Researcher: A loop phenylalanine stands out at this site, alongside a charged helix and a pair of histidines. The target is a multiubiquitin domain-containing protein from Burkholderiales, and the binder is a nanobody.

Target: MSTQQPSQGAAEHRPPPHPHPVQYEIFVNGKPRKYHHEQISYEDVVRLAFPEGPFDILYTVAFANLHGHDGTLAPGQSTAVHNGMEFRVRKTNRS

Starting nanobody: QVQLVETGGGLVQAGGSLRLSCAASGRTFRFLIMAWFRQAPGTEREFVALIYSGGSTDYADSVKGRFVISRDNDKNMAYLQMNSLKSEDTAIYYCGASKYVGDVYLSAPENYHYWGQGTQVTVSS

The two are predicted to dock like this:
């Protein structure tokens, strides 16, 4: 409808023209991080926490959300990203 | 140290399909972001598609709906299925891998650490 030409001004009711410009603030081991994707995997969080690795050991990855839903990520698992998510990443003695 | 090798390029008619493969060395593949870029003569390397370690994907607008990126972490492989090919898709296609994660803009080629040698895709009209 051409009367929706102010659809640029209709952003109040329509989604962005394609996937959201994804800008989250999350915390990894207490450090704030900007994040630009709506999903995050075990591997992503490990890389954020320990960019130099090692990558041949198992890490524990736990997360907490604003509304109290805690969880964990095992290798290959992902979770949705929300603002204020807190991740705790610790090395294990297992590899 | 990761080595990347692309295969699957060739000559194809417009409207046709082609599947590219990227084989990666090493045991850290599942921690890498994998991507395809392409470069036509006289142009800069252009983002095509990327896939996060967890399987989420992103695409350049010009290929969205026609190309599908995928990965197989058990085989250390990334793939690009290219459908409905057009003459403007003609380019050398490069597989790239990044040690960064989603905290940088991964459509920028300067954020990739490893590159393959490239494979030529030619789309005839």
């Amino acid at each position: 409808m051409s009367t929706q030409q102010p659809s640029q001004g209709a952003a109040e009711h329509r989604p962005p023209p394609h996937p959201h410009p994804v800008q989250y603030e999350i915390f990894v081991n207490g450090k704030p991080r900007k994040y630009h994707h709506e999903q995050i995997s075990y591997e992503d969080v490990v890389r954020l926490a320990f960019p130099e690795g090692p990558f041949d050991i198992l890490y524990t990855v736990a997360f907490a959300n604003l509304h109290g839903h805690d969880g964990t990520l095992a290798p290959g698992q992902s979770t949705a990203v929300h603002n204020g998510m807190e991740f705790r990443v610790r090395k294990t003695n297992r590899s | 140290q990761v080595q990347l090798v692309e295969t699957g390029g060739g000559l194809v008619q417009a409207g046709g399909s082609l599947r590219l493969s990227c084989a990666a060395s090493g045991r850290t593949f599942r921690f890498l972001i994998m991507a395809w870029f392409r470069q036509a003569p006289g142009t800069e390397r252009e983002f095509v598609a990327l896939i996060y370690s967890g399987g989420s994907t992103d695409y350049a607008d010009s290929v969205k709906g026609r190309f599908v990126i995928s990965r197989d972490n058990d085989k250390n492989m990334a793939y690009l299925q290219m459908n409905s090919l057009k003459s403007e898709d003609t380019a050398i296609y490069y597989c790239g891998a990044s040690k960064y994660v989603g905290d940088v803009y991964l459509s920028a080629p300067e954020n990739y650490h490893y590159w393959g040698q490239g494979t030529q895709v030619t789309v005839s009209s």

How do they meet?

Modeller: All structures and outcomes here are computed predictions, not experimental measurements. Numbering is sequential along each chain, not an antibody scheme. The nanobody's CDR1 loop meets target Glu43, Val46 and Phe55, CDR2 spans His37 to Asp44, and CDR3 reaches Arg33, His36 and the helix. Each round edits the best nanobody so far, the parent.

Researcher: Would Phe31→Val with Tyr52→Val make binding worse or better?

Modeller: Worse, by prediction, so the parent stays. In CDR1, Phe31 rests against target Glu43, Val46 and Phe55, while Tyr52 in CDR2 meets target His37. The variant cannot be placed reliably. Valines may be too short, but neither edit can be blamed alone.

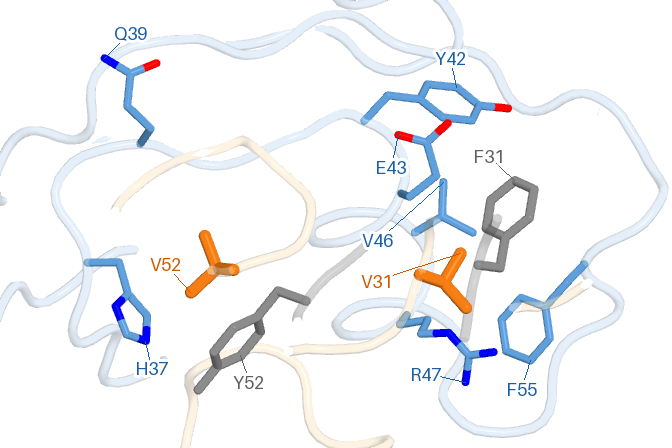
Phe31→Val and Tyr52→Val, with old side chains gray, new ones orange, and target residues, including His37, Glu43 and Phe55, blue. Only one of the repeated predictions is pictured each time, with dashes for its possible hydrogen bonds; only those that persist from model to model count as bonds in the text.

Researcher: Is the Val101→Ala variant predicted to be the better binder?

Modeller: Yes, predicted better, and it becomes the parent. This CDR3 valine touched target Asp44, Arg47 and Leu48, and alanine keeps Asp44 and Leu48. A smaller group may fit the helix more easily, even though binder Ser53 loses its hydrogen bond to target Asp44.

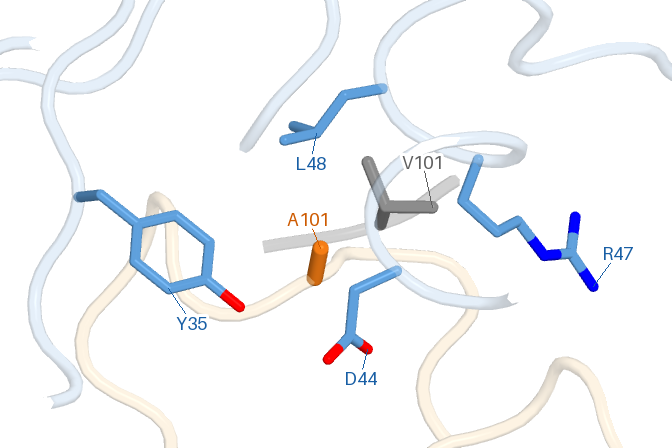
Val101→Ala beside target Asp44, Arg47 and Leu48.

Researcher: Compared with the parent, does Tyr52→Arg with Ser56→Asp improve binding?

Modeller: No, predicted binding declines. In CDR2, both new residues hydrogen-bond to target His37, as only the serine did before, and Asp56 also touches target Gln39. But the pose shifts, and binder Lys99 stops packing against target Arg47. New hydrogen bonds apparently do not compensate for the rearrangement.

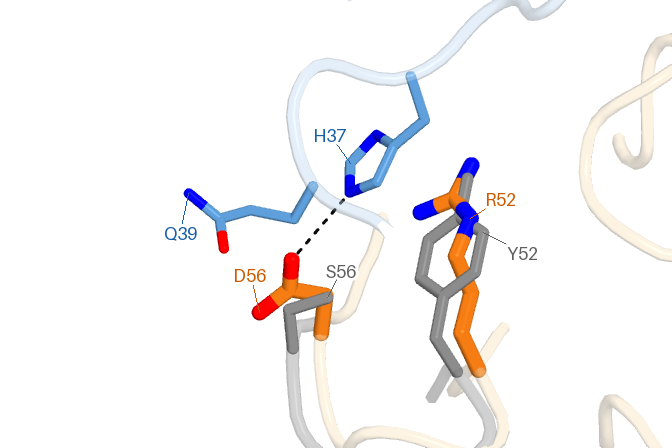
Tyr52→Arg and Ser56→Asp beside target His37 and Gln39.

Researcher: How does Arg30→Ile alter recognition of the target?

Modeller: Predicted recognition worsens sharply. Arg30 in CDR1 forms a salt bridge with target Glu43. Isoleucine cannot pair with that negative charge, which may explain why no dependable pose emerges.

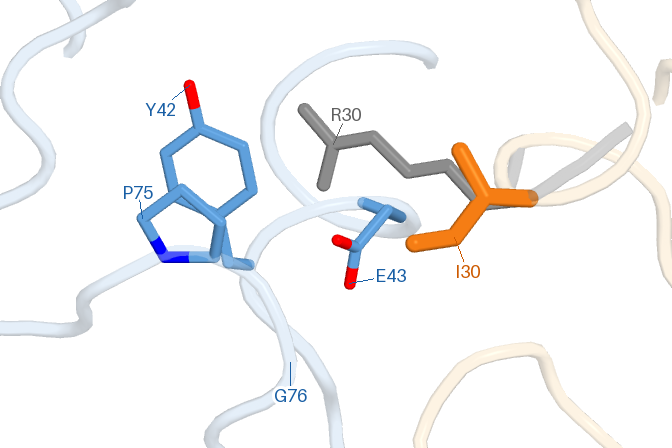
Arg30→Ile beside target Tyr42 and Glu43.

Researcher: Does the Tyr105→Leu variant bind more tightly than the parent?

Modeller: No, less tightly in the prediction. Either residue at this CDR3 position lies against target His36. Elsewhere, binder Tyr100 gains a backbone hydrogen bond to target Arg47, but binder Thr28 and Lys99 lose their packing against Phe55 and Arg47 respectively. The cost may be indirect.

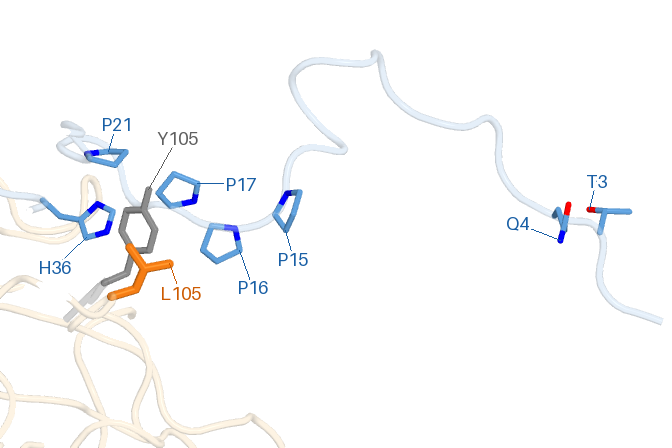
Tyr105→Leu beside target Pro17, Pro21 and His36.

Researcher: Would Ala108→Glu make binding worse or better?

Modeller: Better, as modelled, and it is carried forward. Ala108 in CDR3 had no lasting contact. Glutamate only grazes target Pro17, while binder Tyr105 gains packing against target Pro21. No salt bridge appears, so the benefit may lie in how the loop settles.

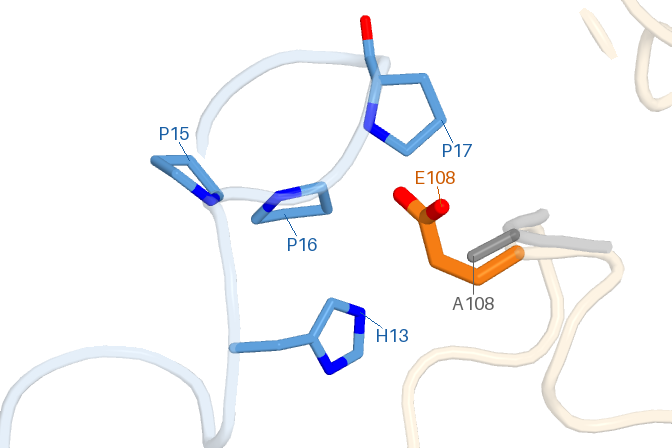
Ala108→Glu beside target His13, Pro15, Pro16 and Pro17.

Researcher: Is Ser53→Asn with Ser56→Asp predicted to give a better binder?

Modeller: No, predicted far worse, with no convincing placement. In the parent's CDR2, Ser53 sits against target Glu43 and Ser56 hydrogen-bonds to target His37. Larger polar groups, one negative, may suit this partly acidic surface poorly, though their effects are not separable.

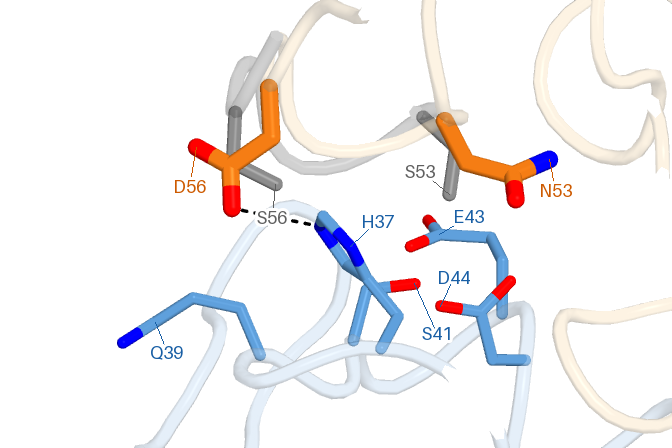
Ser53→Asn and Ser56→Asp beside target His37, Glu43 and Asp44.

Researcher: Does Ser56→Asn alone improve on the parent's binding?

Modeller: No, predicted binding declines steeply. Asparagine trades the hydrogen bond to target His37 for packing against Gln39. Binder Phe31 and Lys99 lose contacts with target Arg47, although binder Ala101 gains contact with it. The longer side chain seems to disturb the interface beyond CDR2.

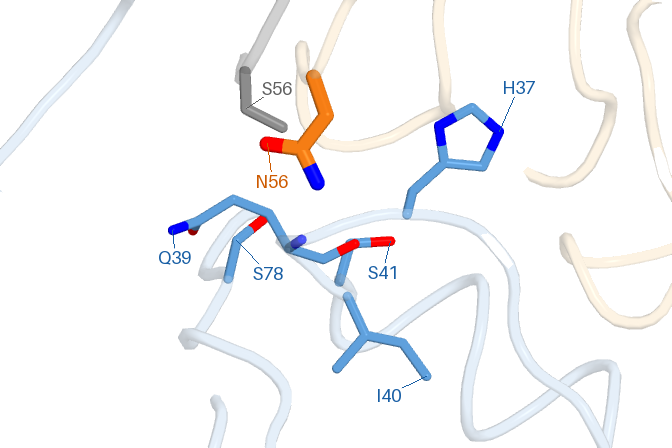
Ser56→Asn beside target His37 and Gln39.

Researcher: How does Ser56→Thr with Gly102→Asn alter recognition?

Modeller: It worsens greatly in the prediction, leaving the pose uncertain. The parent's Ser56 bonds to target His37, and Gly102 in CDR3 makes a backbone-to-backbone hydrogen bond with target His36. A side chain might obstruct that close approach, but the threonine could also be responsible.

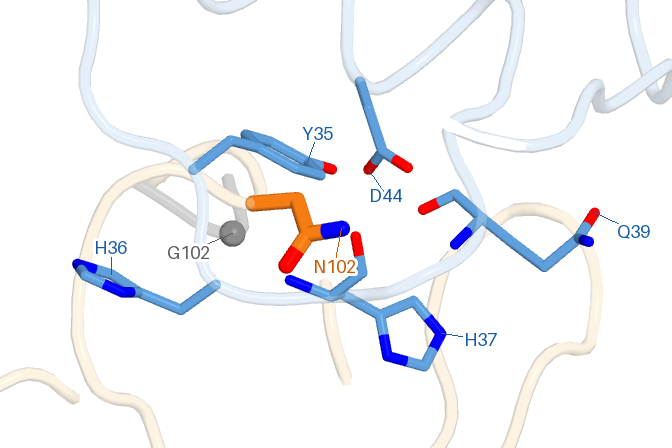
Gly102→Asn, laid onto the parent's pose, beside target Tyr35, His36 and His37.

Researcher: Does the Phe31→Leu variant bind more tightly?

Modeller: No, it is expected to bind far less tightly. In this parent, Phe31 contacts target Tyr42, Glu43, Val46, Arg47 and Phe55. Leucine yields no reliable pose, suggesting that this patch needs a broad aromatic ring as well as hydrophobicity.

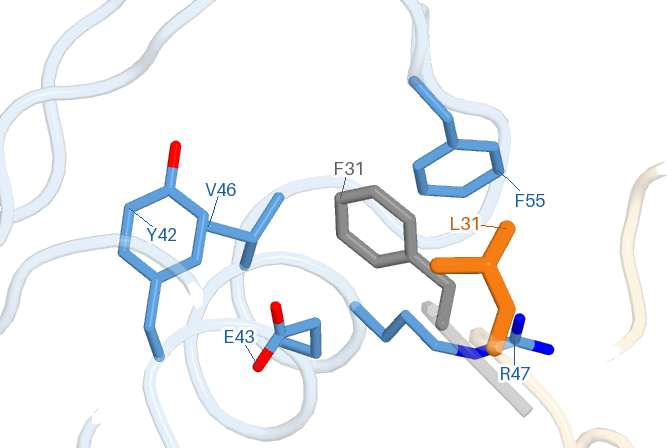
Phe31→Leu beside target Glu43, Val46 and Phe55.

Researcher: Would Asp103→Asn make binding worse or better?

Modeller: Far worse, by prediction. Asp103 in CDR3 forms a salt bridge with target Arg33 and touches Leu48. Asparagine has nearly the same shape, yet the complex becomes uncertain, which points to the lost charge.

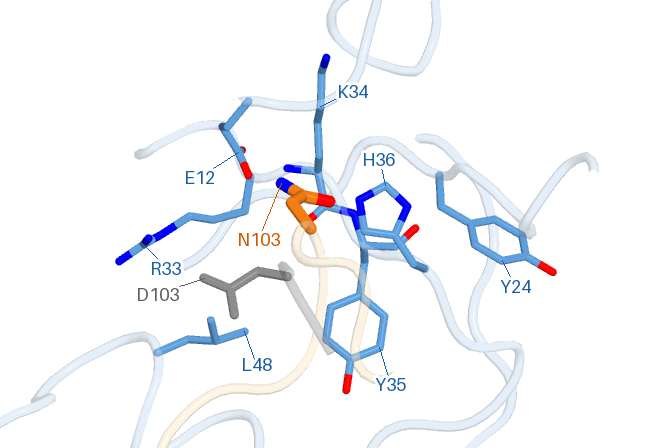
Asp103→Asn, laid onto the parent's pose, beside target Arg33 and Leu48.

Researcher: Is the Gly54→Ser variant predicted to be the better binder?

Modeller: No, predicted worse. This CDR2 glycine skims target Ser41, Gly76 and Ser78, and its replacement still brushes both serines. The contacts explain little, though the loop may need glycine's flexibility.

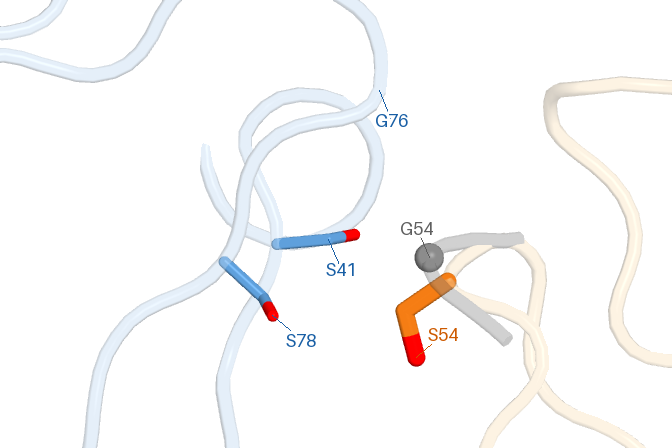
Gly54→Ser beside target Ser41, Gly76 and Ser78.

Researcher: Against the same parent, does Gly54→Phe improve binding?

Modeller: No, computed binding falls a long way. The ring presses on target Ser41 and Ser78, which glycine only grazed, but the pose moves and binder Phe31 loses its packing against target Arg47. Both replacements suggest little tolerance for a side chain here.

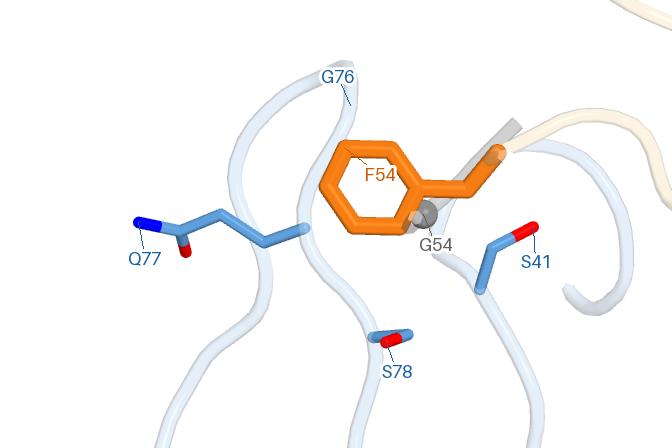
Gly54→Phe beside target Ser41, Gln77 and Ser78.

Researcher: How does Thr28→Ala with Tyr52→Met alter recognition?

Modeller: Predicted recognition improves, making this the parent. In CDR1, alanine retains little of threonine's contact with target Phe55, while Met52 takes over the packing against target His37. Binder Arg27 gains a salt bridge with target Asp56, and binder Ala101 exchanges target Asp44 for Arg47. Binder Ser56 loses its hydrogen bond to His37, so that bond looks dispensable. The new salt bridge may help, but neither edit can take sole credit.

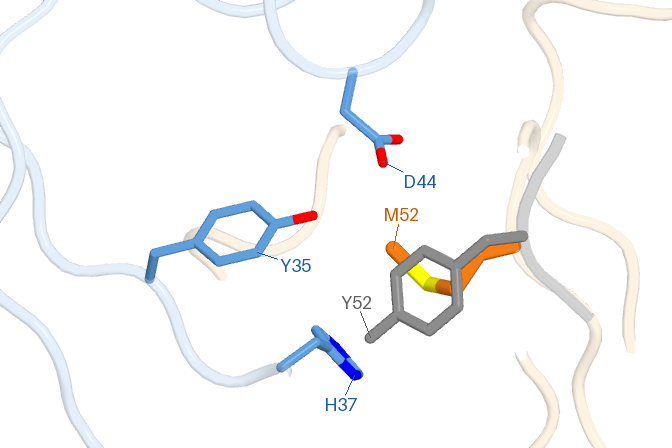
Tyr52→Met beside target Tyr35, His37 and Asp44.

Researcher: Does the variant with Phe31→Tyr and Ser53→Met bind more tightly?

Modeller: Yes, more tightly as modelled, and both edits are kept. Tyr31 preserves the ring's contacts with target Glu43, Val46 and Phe55, and makes a backbone hydrogen bond to Arg47. Where serine met only target Glu43, Met53 also reaches Asp44 and Arg47. Its flexible chain plausibly covers more of the helix, though either edit could supply the gain.

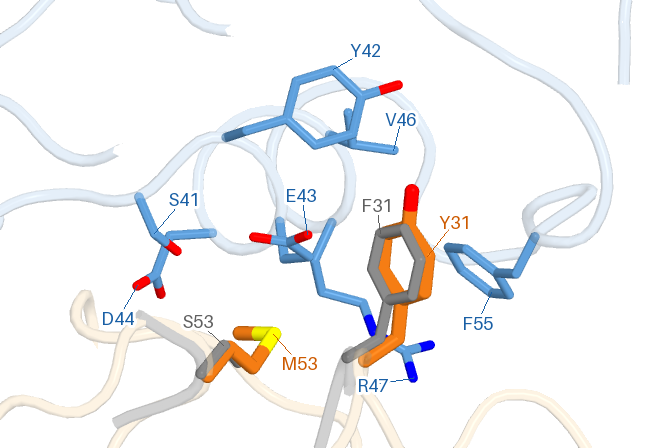
Phe31→Tyr and Ser53→Met beside target Glu43, Asp44, Arg47 and Phe55.

Researcher: Would Gly102→Thr with Tyr105→Asp make binding worse or better?

Modeller: Far worse in the prediction, with no trustworthy pose. Both parent residues engage target His36, Gly102 through its backbone and Tyr105 by packing. Threonine may crowd the backbone pairing, aspartate may be a poor substitute for the ring, or both.

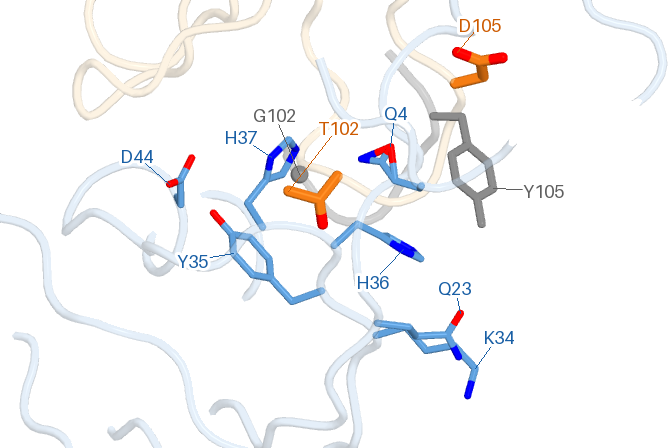
Gly102→Thr and Tyr105→Asp beside target Tyr35, His36 and His37.

Researcher: Which design comes out best overall?

Modeller: The one carrying Thr28→Ala, Phe31→Tyr, Tyr52→Met, Ser53→Met, Val101→Ala and Ala108→Glu. It is predicted to be far better than the start, with a confidently modelled interface.

Final nanobody: QVQLVETGGGLVQAGGSLRLSCAASGRAFRYLIMAWFRQAPGTEREFVALIMMGGSTDYADSVKGRFVISRDNDKNMAYLQMNSLKSEDTAIYYCGASKYAGDVYLSEPENYHYWGQGTQVTVSS

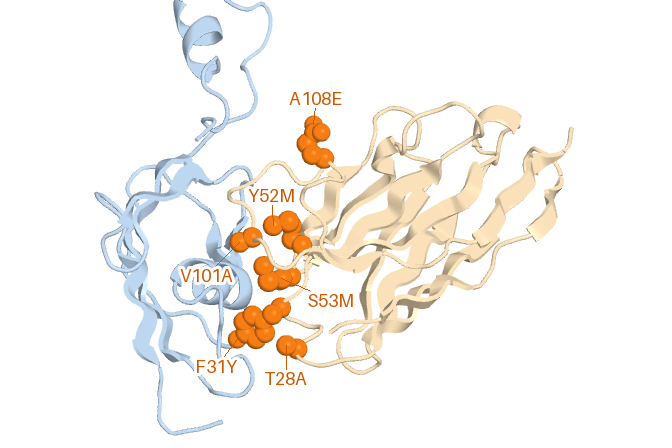
The whole final complex, with the target pale blue, the binder pale orange and side chains that differ from the start as orange spheres.

Researcher: What does this target want from a binder?

Modeller: The predictions favor an aromatic ring at binder position 31, against target Glu43, Val46 and Phe55. Along the target helix, they favor a small residue at 101, accompanied by binder Met53 and Lys99 against Arg47. The target's histidines are held by binder Met52 at His37, and by Gly102 and Tyr105 at His36. At the binder's periphery, glutamate is preferred to alanine at 108.

They also favor keeping binder Arg30 and Asp103 charged, although their salt bridges are not among the final design's main contacts. They argue against aliphatic residues at 31, side chains at 54, and losing the ring at 105. Every variant replacing binder Ser56 or Gly102 also fared worse, though Gly102 changed only alongside other edits. An added contact is a poor guide by itself, since several variants gain one and are still predicted to bind less well.